Substitutions in a nanobody against a Propionibacterium TIGR03085 family protein

The target is a TIGR03085 family protein from Propionibacterium: MTTLARAYRDSLAAILEHSRPEAPTLCEGWNCADLAEHLYVRENDPLAAPGLLIPALAGLTQDRMSRAMDSLGYLGLVDAFSHGPKPWSPMRIPAVDRLANGVEYFVHHEDVRRAQPGWSPDVLPGEELSNELWQQLAIVAKRLSRACPSGLRLERSDVASARPIVVKPGDVIVTARGHAAELTLWVYGRAARVEFIGDPPAVEAVEKMSRAL

The starting binder is a nanobody, numbered sequentially along its chain: QVQLVESGGGLVQAGGSLRLSCAASRRLLSFKHMAWFRQAPGKEREFVAKIHTRYGTTTYGDSVKGRFTISRDKGKNTVYLQMDSLKPEDTAVYYCAAIVRAGLGANPIEAVYWGQGTQVTVSS

The predicted pose of the binder on its target:
Amino acid sequence: MTTLARAYRDSLAAILEHSRPEAPTLCEGWNCADLAEHLYVRENDPLAAPGLLIPALAGLTQDRMSRAMDSLGYLGLVDAFSHGPKPWSPMRIPAVDRLANGVEYFVHHEDVRRAQPGWSPDVLPGEELSNELWQQLAIVAKRLSRACPSGLRLERSDVASARPIVVKPGDVIVTARGHAAELTLWVYGRAARVEFIGDPPAVEAVEKMSRAL
Amino acid sequence: QVQLVESGGGLVQAGGSLRLSCAASRRLLSFKHMAWFRQAPGKEREFVAKIHTRYGTTTYGDSVKGRFTISRDKGKNTVYLQMDSLKPEDTAVYYCAAIVRAGLGANPIEAVYWGQGTQVTVSS
């Protein structure tokens, strides 16, 4: 388990434990109970996992998520998630965990935290976790290349003189600048504190792209 | 597979009330939300109301807030739309929808199952 994945598994489990099941998240259409069901079946129910990716099986997956809630209850699901996947799961493999879980659990942690009234935008990951987010961002931000209407560069603002990530080259380049954590949320389609720098029409097009995510 | 059967549509005078029902072929908890949409001739399908199947949390379209109420009966696998203070603008085919959320990762995928619809006509 990577430092990022371990930290945000623990933090996500803790924030869910202290949230009401019906409390909203920024994950559109999901409350905390829905998110707990998702996290549990993703790692622990091989019959439900395919329907997380295959729309024709989504009804089966939803039924199994609902039955898991009936059986374990909200806190039971959260507790099972906190202990990690079962020993035979491919999610126990560190490389799979790093690729599949670390950034995702960070994003879901923020989906719960930022949905609460009075959440603080100044609560951000420490230097080590922010560095890990930045390292993963170099890979995951490439998902924006096809949709982005211009060149795109990411600049982290939480570290002086950090080397930027070039997501997409181009004659007209927009720079998205912000804390590594905010840029990560932005790449995943969440509202985030990110400044856009570049030619005004290109900036407008990039902002329109991000709202469509 | 999933079958949704709407009923309760018809002709009603402006200011009147109507109650739509949607019977699902599976238990409601197999879906995250049940919803109502409507489509008037020549217009795009419009969101009307949505209810979380387990917790009963509701969301309404701006044009129907305060006039329409969505509810569900888990025992009967049925969702209702109580429509009060009806206006001619409410004339449309009303569709029941069952919504599942799927997807691995931070951006879940949504799949929707649709009923056949029931006509509501509001006369002046």
């Amino acid at each position: 388990m990577t430092t990022l994945a371990r930290a945000y598994r623990d933090s996500l489990a803790a924030i869910l434990e202290h949230s009401r099941p019906e409390a909203p998240t920024l994950c559109e259409g999901w409350n905390c109970a829905d998110l707990a069901e998702h996290l549990y079946v993703r790692e622990n129910d091989p019959l439900a996992a395919p329907g997380l990716l295959i729309p024709a099986l989504a009804g089966l997956t939803q039924d199994r998520m609902s039955r898991a809630m009936d059986s374990l209850g909200y806190l039971g699901l959260v507790d099972a998630f906190s202990h990690g996947p079962k020993p035979w799961s491919p999610m126990r493999i560190p490389a799979v965990d790093r690729l599949a879980n670390g950034v995702e659990y960070f994003v879901h942690h923020e989906d719960v935290r930022r949905a609460q009234p009075g959440w603080s935008p100044d609560v951000l990951p420490g230097e080590e976790l922010s560095n890990e987010l930045w390292q993963q961002l170099a890979i995951v931000a490439k998902r924006l290349s096809r949709a982005c209407p211009s060149g795109l560069r990411l600049e982290r603002s939480d570290v002086a003189s950090a080397r930027p990530i070039v997501v997409k080259p181009g004659d007209v380049i927009v720079t998205a600048r912000g804390h590594a954590a905010e840029l990560t949320l932005w790449v995943y389609g969440r509202a985030a504190r990110v400044e856009f720098i570049g030619d005004p029409p290109a900036v407008e097009a990039v902002e329109k792209m991000s709202r469509a995510l | 597979q999933v079958q949704l059967v709407e009923s309760g549509g018809g002709l009603v005078q402006a200011g009147g009330s109507l109650r739509l029902s949607c019977a699902a072929s599976r238990r409601l908890l197999s879906f995250k939300h049940m919803a109502w949409f409507r489509q008037a001739p020549g217009k795009e399908r419009e969101f009307v109301a949505k209810i979380h199947t387990r917790y009963g949390t509701t969301t309404y379209g701006d044009s129907v807030k305060g006039r329409f109420t969505i509810s569900r009966d888990k025992g009967k696998n049925t969702v209702y739309l109580q429509m009060d203070s009806l206006k001619p603008e409410d004339t449309a085919v009303y569709y029941c929808a069952a919504i599942v959320r799927a997807g691995l990762g931070a951006n879940p995928i949504e799949a929707v199952y649709w009923g056949q619809g029931t006509q509501v006509t509001v006369s002046s």

Every structure and outcome here is computed, and none has been confirmed by experiment.

What is the impact of Y55→W on the binding strength of this nanobody?

Prediction: Binding strength increases. In CDR2, tyrosine and tryptophan both rest against the target's P21, E22 and A33, and the larger ring probably covers that patch more fully. This variant becomes the working design.

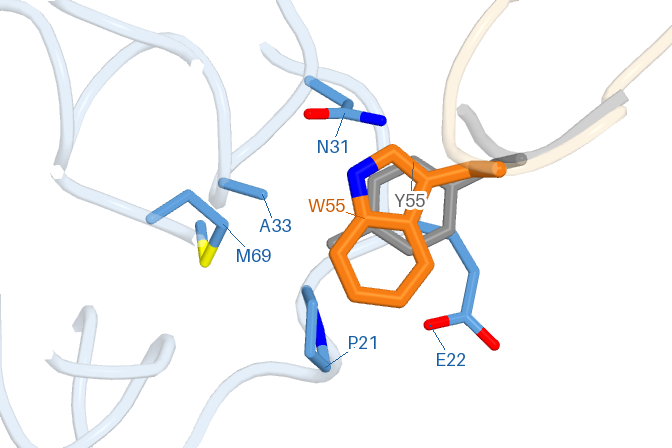
Y55→W near target P21, E22 and A33, with the old side chain gray, the new one orange and target residues blue. Only one of the repeated predictions is pictured each time, with dashes for its possible hydrogen bonds; the text goes by what most predictions agree on, which may be fewer bonds.

If I introduce K32→Q and R54→W into the working design, does binding go down?

Prediction: Yes, it drops sharply. K32 in CDR1 forms salt bridges with target D34 and E37, and R54 in CDR2 forms one with target D70. Losing both positive charges is a plausible cause, but the variant cannot be placed reliably and the two effects cannot be separated.

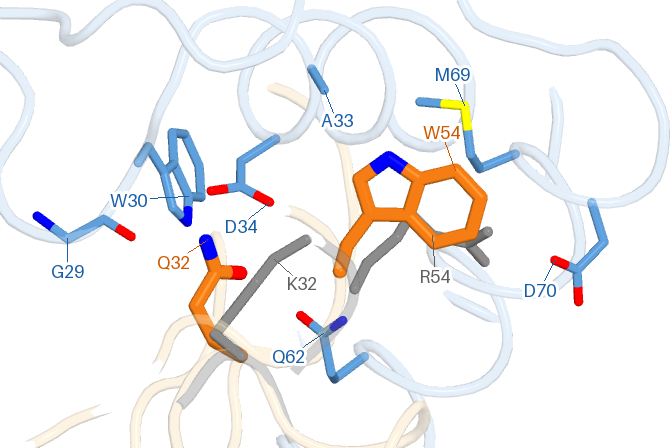
K32→Q and R54→W laid onto the earlier pose, near target D34, Q62, M69 and D70.

Does the R101→M variant show enhanced affinity over the working design?

Prediction: No, affinity is comparable. At this CDR3 position, methionine gives up arginine's hydrogen bond to the backbone of target E28 but still lies against target G29 and W30. The charge therefore seems dispensable. The working design stays as it is.

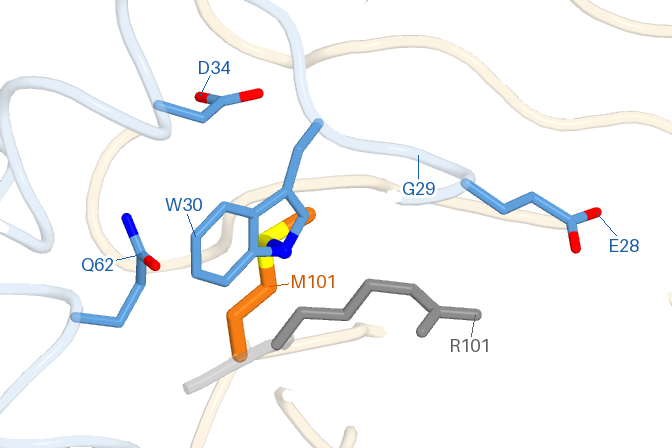
R101→M beside target E28, G29 and W30.

How do H52→F and L104→F affect binding strength?

Prediction: Binding strength decreases greatly. Phenylalanine cannot reproduce the hydrogen bond from H52 in CDR2 to target D34, and it changes the shape at CDR3 position 104, where leucine meets target L52 and L53. With no dependable model of the complex, either substitution could be responsible.

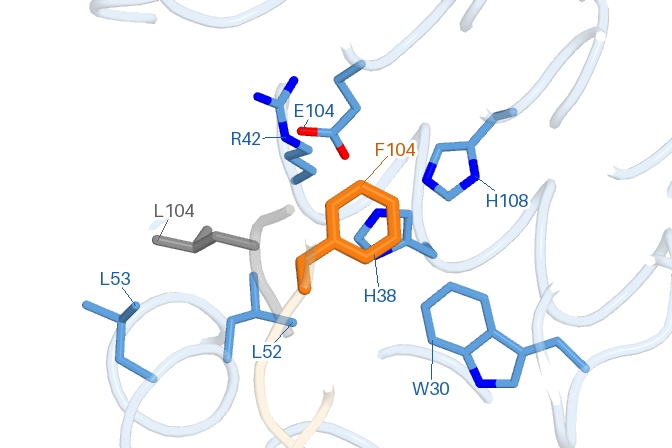
L104→F laid onto the earlier pose, near target R42, L52 and L53.

If I put G103→K and A106→I into CDR3, does binding go down?

Prediction: Yes, it falls steeply. Lysine gains a salt bridge to target E104 and hydrogen-bonds to target H38 and H108. Isoleucine adds contact with target V103 and E104, but alanine's backbone bond to target R190 disappears. Binder R101 and L104 also lose contacts, so the added bulk may unseat the loop.

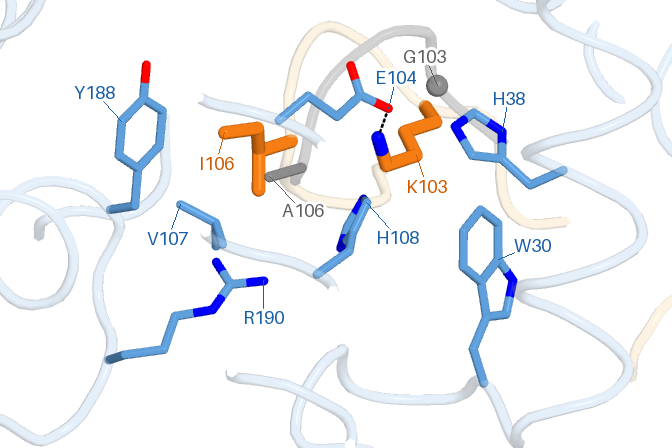
G103→K and A106→I among target H38, E104, H108 and Y188.

Does the S30→E variant bind more tightly than the working design?

Prediction: No, affinity is diminished. S30 in CDR1 hydrogen-bonds to target D63. Glutamate loses that bond and brings a negative charge close to the same aspartate, which probably repels it.

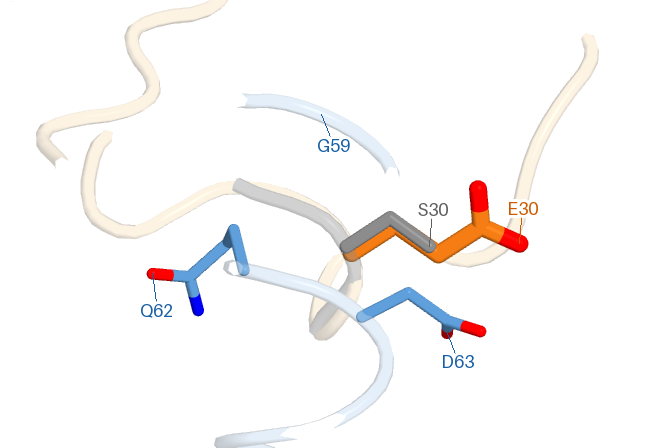
S30→E beside target G59, Q62 and D63.

What do R27→N and H52→N together do to binding strength?

Prediction: Binding strength decreases greatly. R27 in CDR1 forms salt bridges with target D63 and D70, whereas asparagine finds no lasting partner. At binder position 52, the hydrogen bond to target D34 gives way to a glancing contact. Both losses involve acidic target residues, and either may matter.

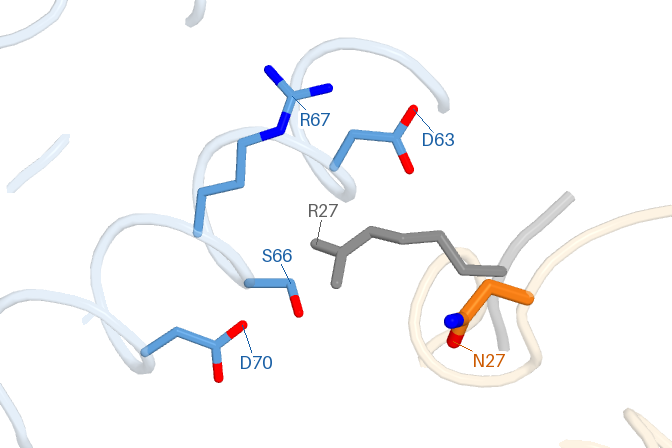
R27→N near target D63, R67 and D70.

If I introduce R101→M with L104→Y, does binding go down?

Prediction: No, it goes up. Leucine sits against target L52 and L53, while tyrosine lies along target R42, A49 and L52. Methionine keeps contact with target G29. Since R101→M alone makes little difference, the broader tyrosine ring is the likelier source of the gain, though it is not tested alone. Both substitutions join W55 in the working design.

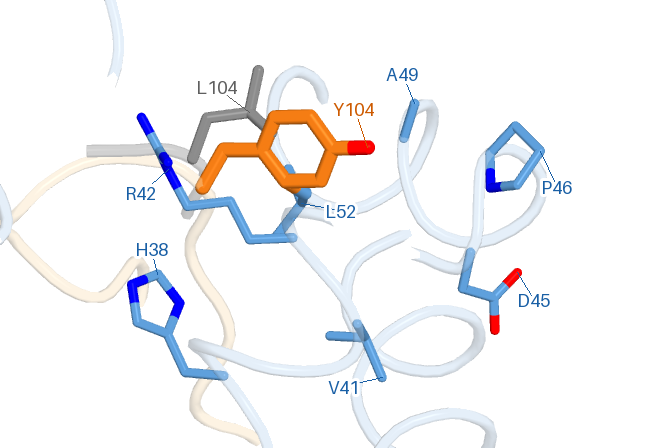
L104→Y beside target R42, A49 and L52.

Does the variant with L29→D and K32→L show enhanced affinity over the working design?

Prediction: No, it is diminished. Aspartate keeps the backbone hydrogen bond from CDR1 to target S66 but places a negative charge near target D70. Leucine still touches target D34, without lysine's salt bridges. Both substitutions appear poorly matched to this acidic surface.

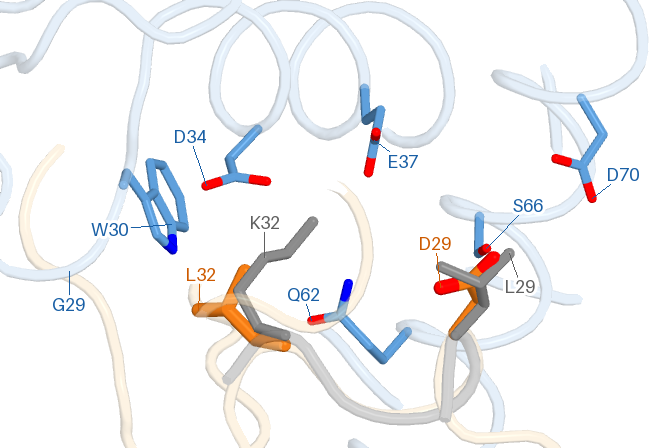
L29→D and K32→L near target D34, E37, S66 and D70.

What is the impact of K32→F and N107→F on binding strength?

Prediction: Binding strength decreases greatly. Binder F32 lies against target G29, W30 and D34 but forms no salt bridges. In CDR3, F107 exchanges asparagine's hydrogen bond to target R190 for contact with target R143 and Y188. This pair alone cannot show which exchange is costly.

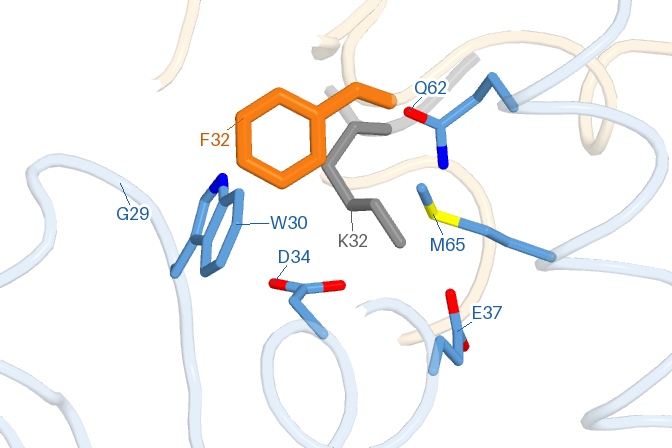
K32→F beside target G29, W30, D34 and E37.

If I introduce only K32→L, does binding go down?

Prediction: Yes, it drops sharply. Leucine stays against target D34 but loses contact with target Q62 and the salt bridges to D34 and E37. This isolates binder position 32 and suggests that a hydrocarbon chain cannot stand in for lysine's charged tip. The contacts do not explain why the drop is smaller alongside L29→D.

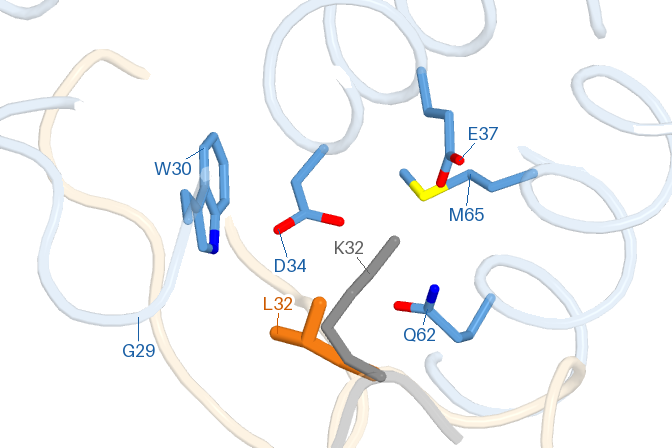
K32→L beside target D34, E37 and Q62.

Does the K32→D variant have higher affinity than the working design?

Prediction: No, affinity is greatly diminished. The variant has no trustworthy pose, so its contacts are unknown. A short, negative side chain would probably be repelled by target D34 and E37, the pair that lysine bridges.

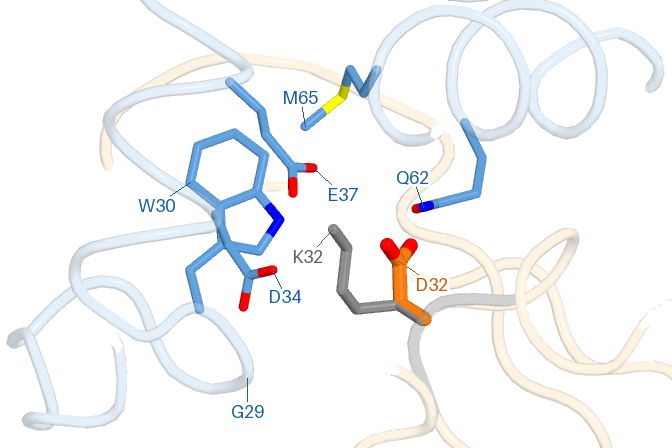
K32→D laid onto the earlier pose, near target D34 and E37.

How does M101→P change the binding strength of this nanobody?

Prediction: Binding strength decreases. Proline touches target W30, Q62 and M65 in place of G29, but binder A102, G103 and I109 each lose a contact. Given that both arginine and methionine are tolerated here, proline's rigid ring may be distorting the CDR3 backbone.

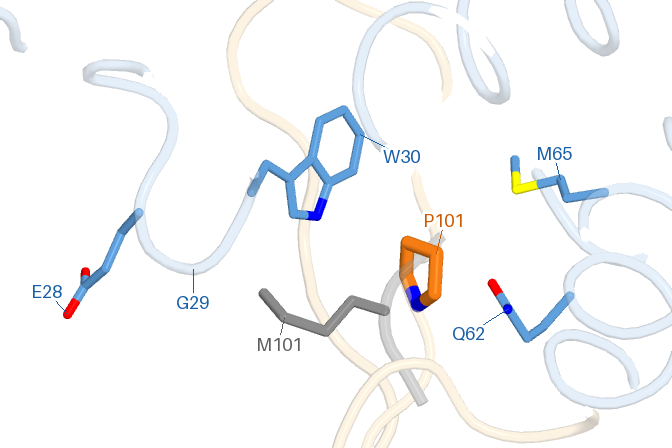
M101→P among target G29, W30, Q62 and M65.

If I combine K32→F with Y104→F, does binding go down?

Prediction: Yes, it falls steeply. One substitution removes the charge facing target D34 and E37, and the other takes the hydroxyl off the ring beside target R42, A49 and L52. No reliable pose emerges. Losing lysine could be enough to explain the result, so the value of the hydroxyl remains open.

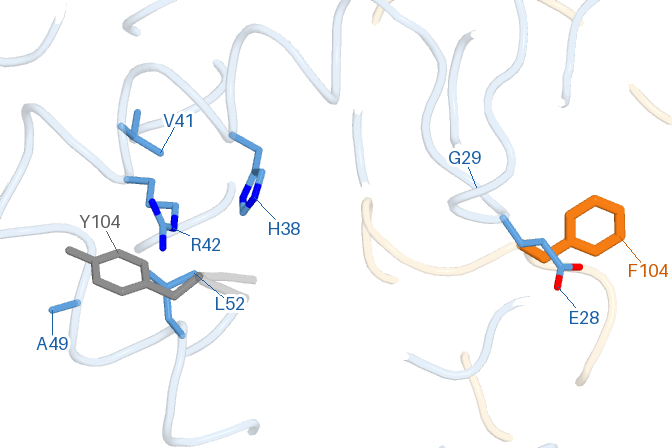
Y104→F laid onto the earlier pose, near target R42, A49 and L52.

Does the N107→F variant show enhanced affinity over the working design?

Prediction: Yes, it is enhanced. Phenylalanine loses asparagine's hydrogen bond to target R190 and only grazes target R143, so its own contacts do not explain the gain. CDR3 may settle differently, as binder Y104 leaves target L52 for C27 and E28, and binder M101 gains a backbone bond to target Q62. The result also points to K32→F as the costly half of their earlier pairing. F107 enters the working design.

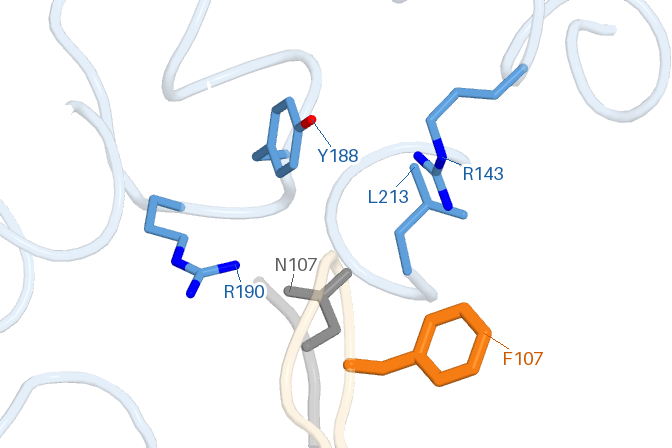
N107→F near target R143, Y188 and R190.

What effect does G105→D have on binding strength?

Prediction: Binding strength decreases. Aspartate forms a salt bridge with target R143, but glycine's backbone hydrogen bond to target R190 is lost, as are those from binder M101 to target W30 and Q62. Glycine may permit a CDR3 shape that is worth more than the new charge pair.

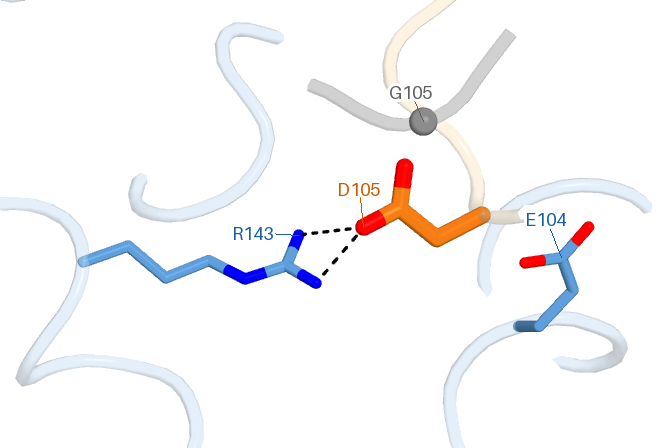
G105→D near target E104 and R143, with the old binder laid onto the new pose.

If I introduce K32→W, does binding go down?

Prediction: Yes, it drops sharply. Tryptophan covers target G29, W30, D34 and Q62 and even hydrogen-bonds to D34, but the salt bridges are gone. As with the other replacements for K32, the missing positive charge is the likely cause.

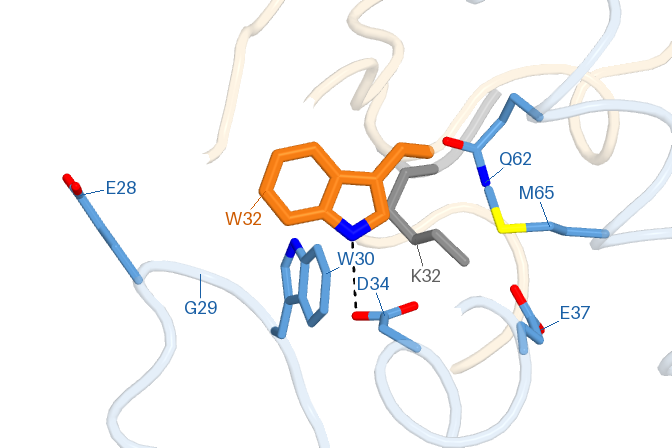
K32→W beside target W30, D34, E37 and Q62.

Does the I109→G variant bind more tightly than the working design?

Prediction: No, affinity is greatly diminished. I109 in CDR3 nestles against target L52, L53 and P55. Glycine holds no stable contact there and the binder shifts, suggesting that isoleucine anchors the loop on this hydrophobic patch.

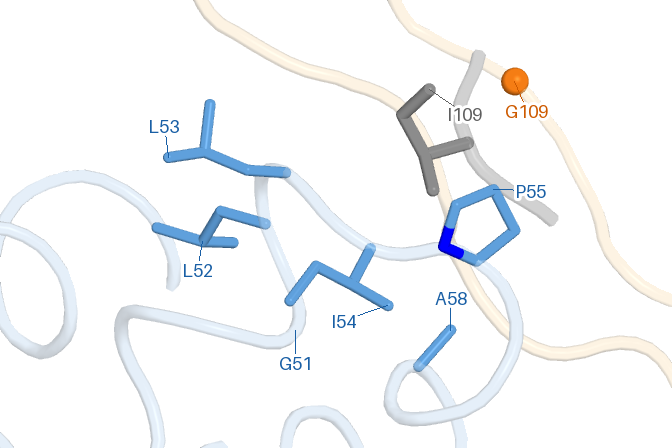
I109→G near target L52, L53 and P55.

The best design overall carries Y55→W, R101→M, L104→Y and N107→F. Its interface is modelled with confidence, and it is predicted to bind far better than the starting nanobody.

Its sequence is: QVQLVESGGGLVQAGGSLRLSCAASRRLLSFKHMAWFRQAPGKEREFVAKIHTRWGTTTYGDSVKGRFTISRDKGKNTVYLQMDSLKPEDTAVYYCAAIVMAGYGAFPIEAVYWGQGTQVTVSS

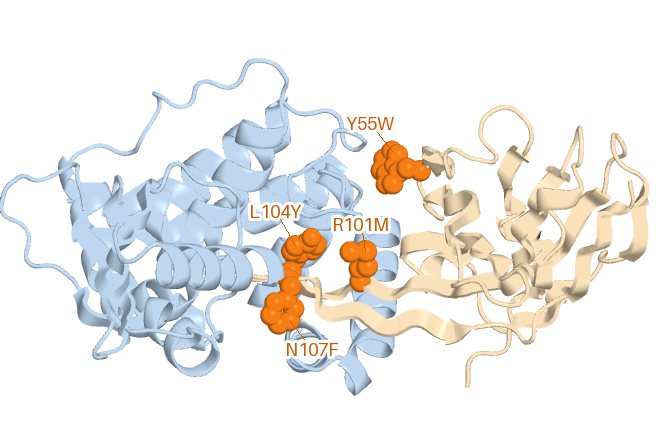
The whole final complex, with the target pale blue, the binder pale orange and the side chains that differ from the start as orange spheres.

What does this target want from a binder?

The predictions most clearly favor lysine at binder position 32, facing target D34 and E37, and a hydrophobic side chain at 109, against target L52, L53 and P55. They also favor a small, neutral hydrogen-bond donor at binder position 30. Binder R27, H52 and R54 engage acidic target residues and look worth keeping, although each is changed only as part of a pair.

Predicted gains come with aromatic side chains on the binder: tryptophan at 55, phenylalanine at 107 and probably tyrosine at 104. Position 101 accepts arginine or methionine. The predictions disfavor proline at 101, acidic side chains near the target's aspartates, aspartate in place of G105, and enlarging G103 and A106 together, even when such substitutions add contacts of their own.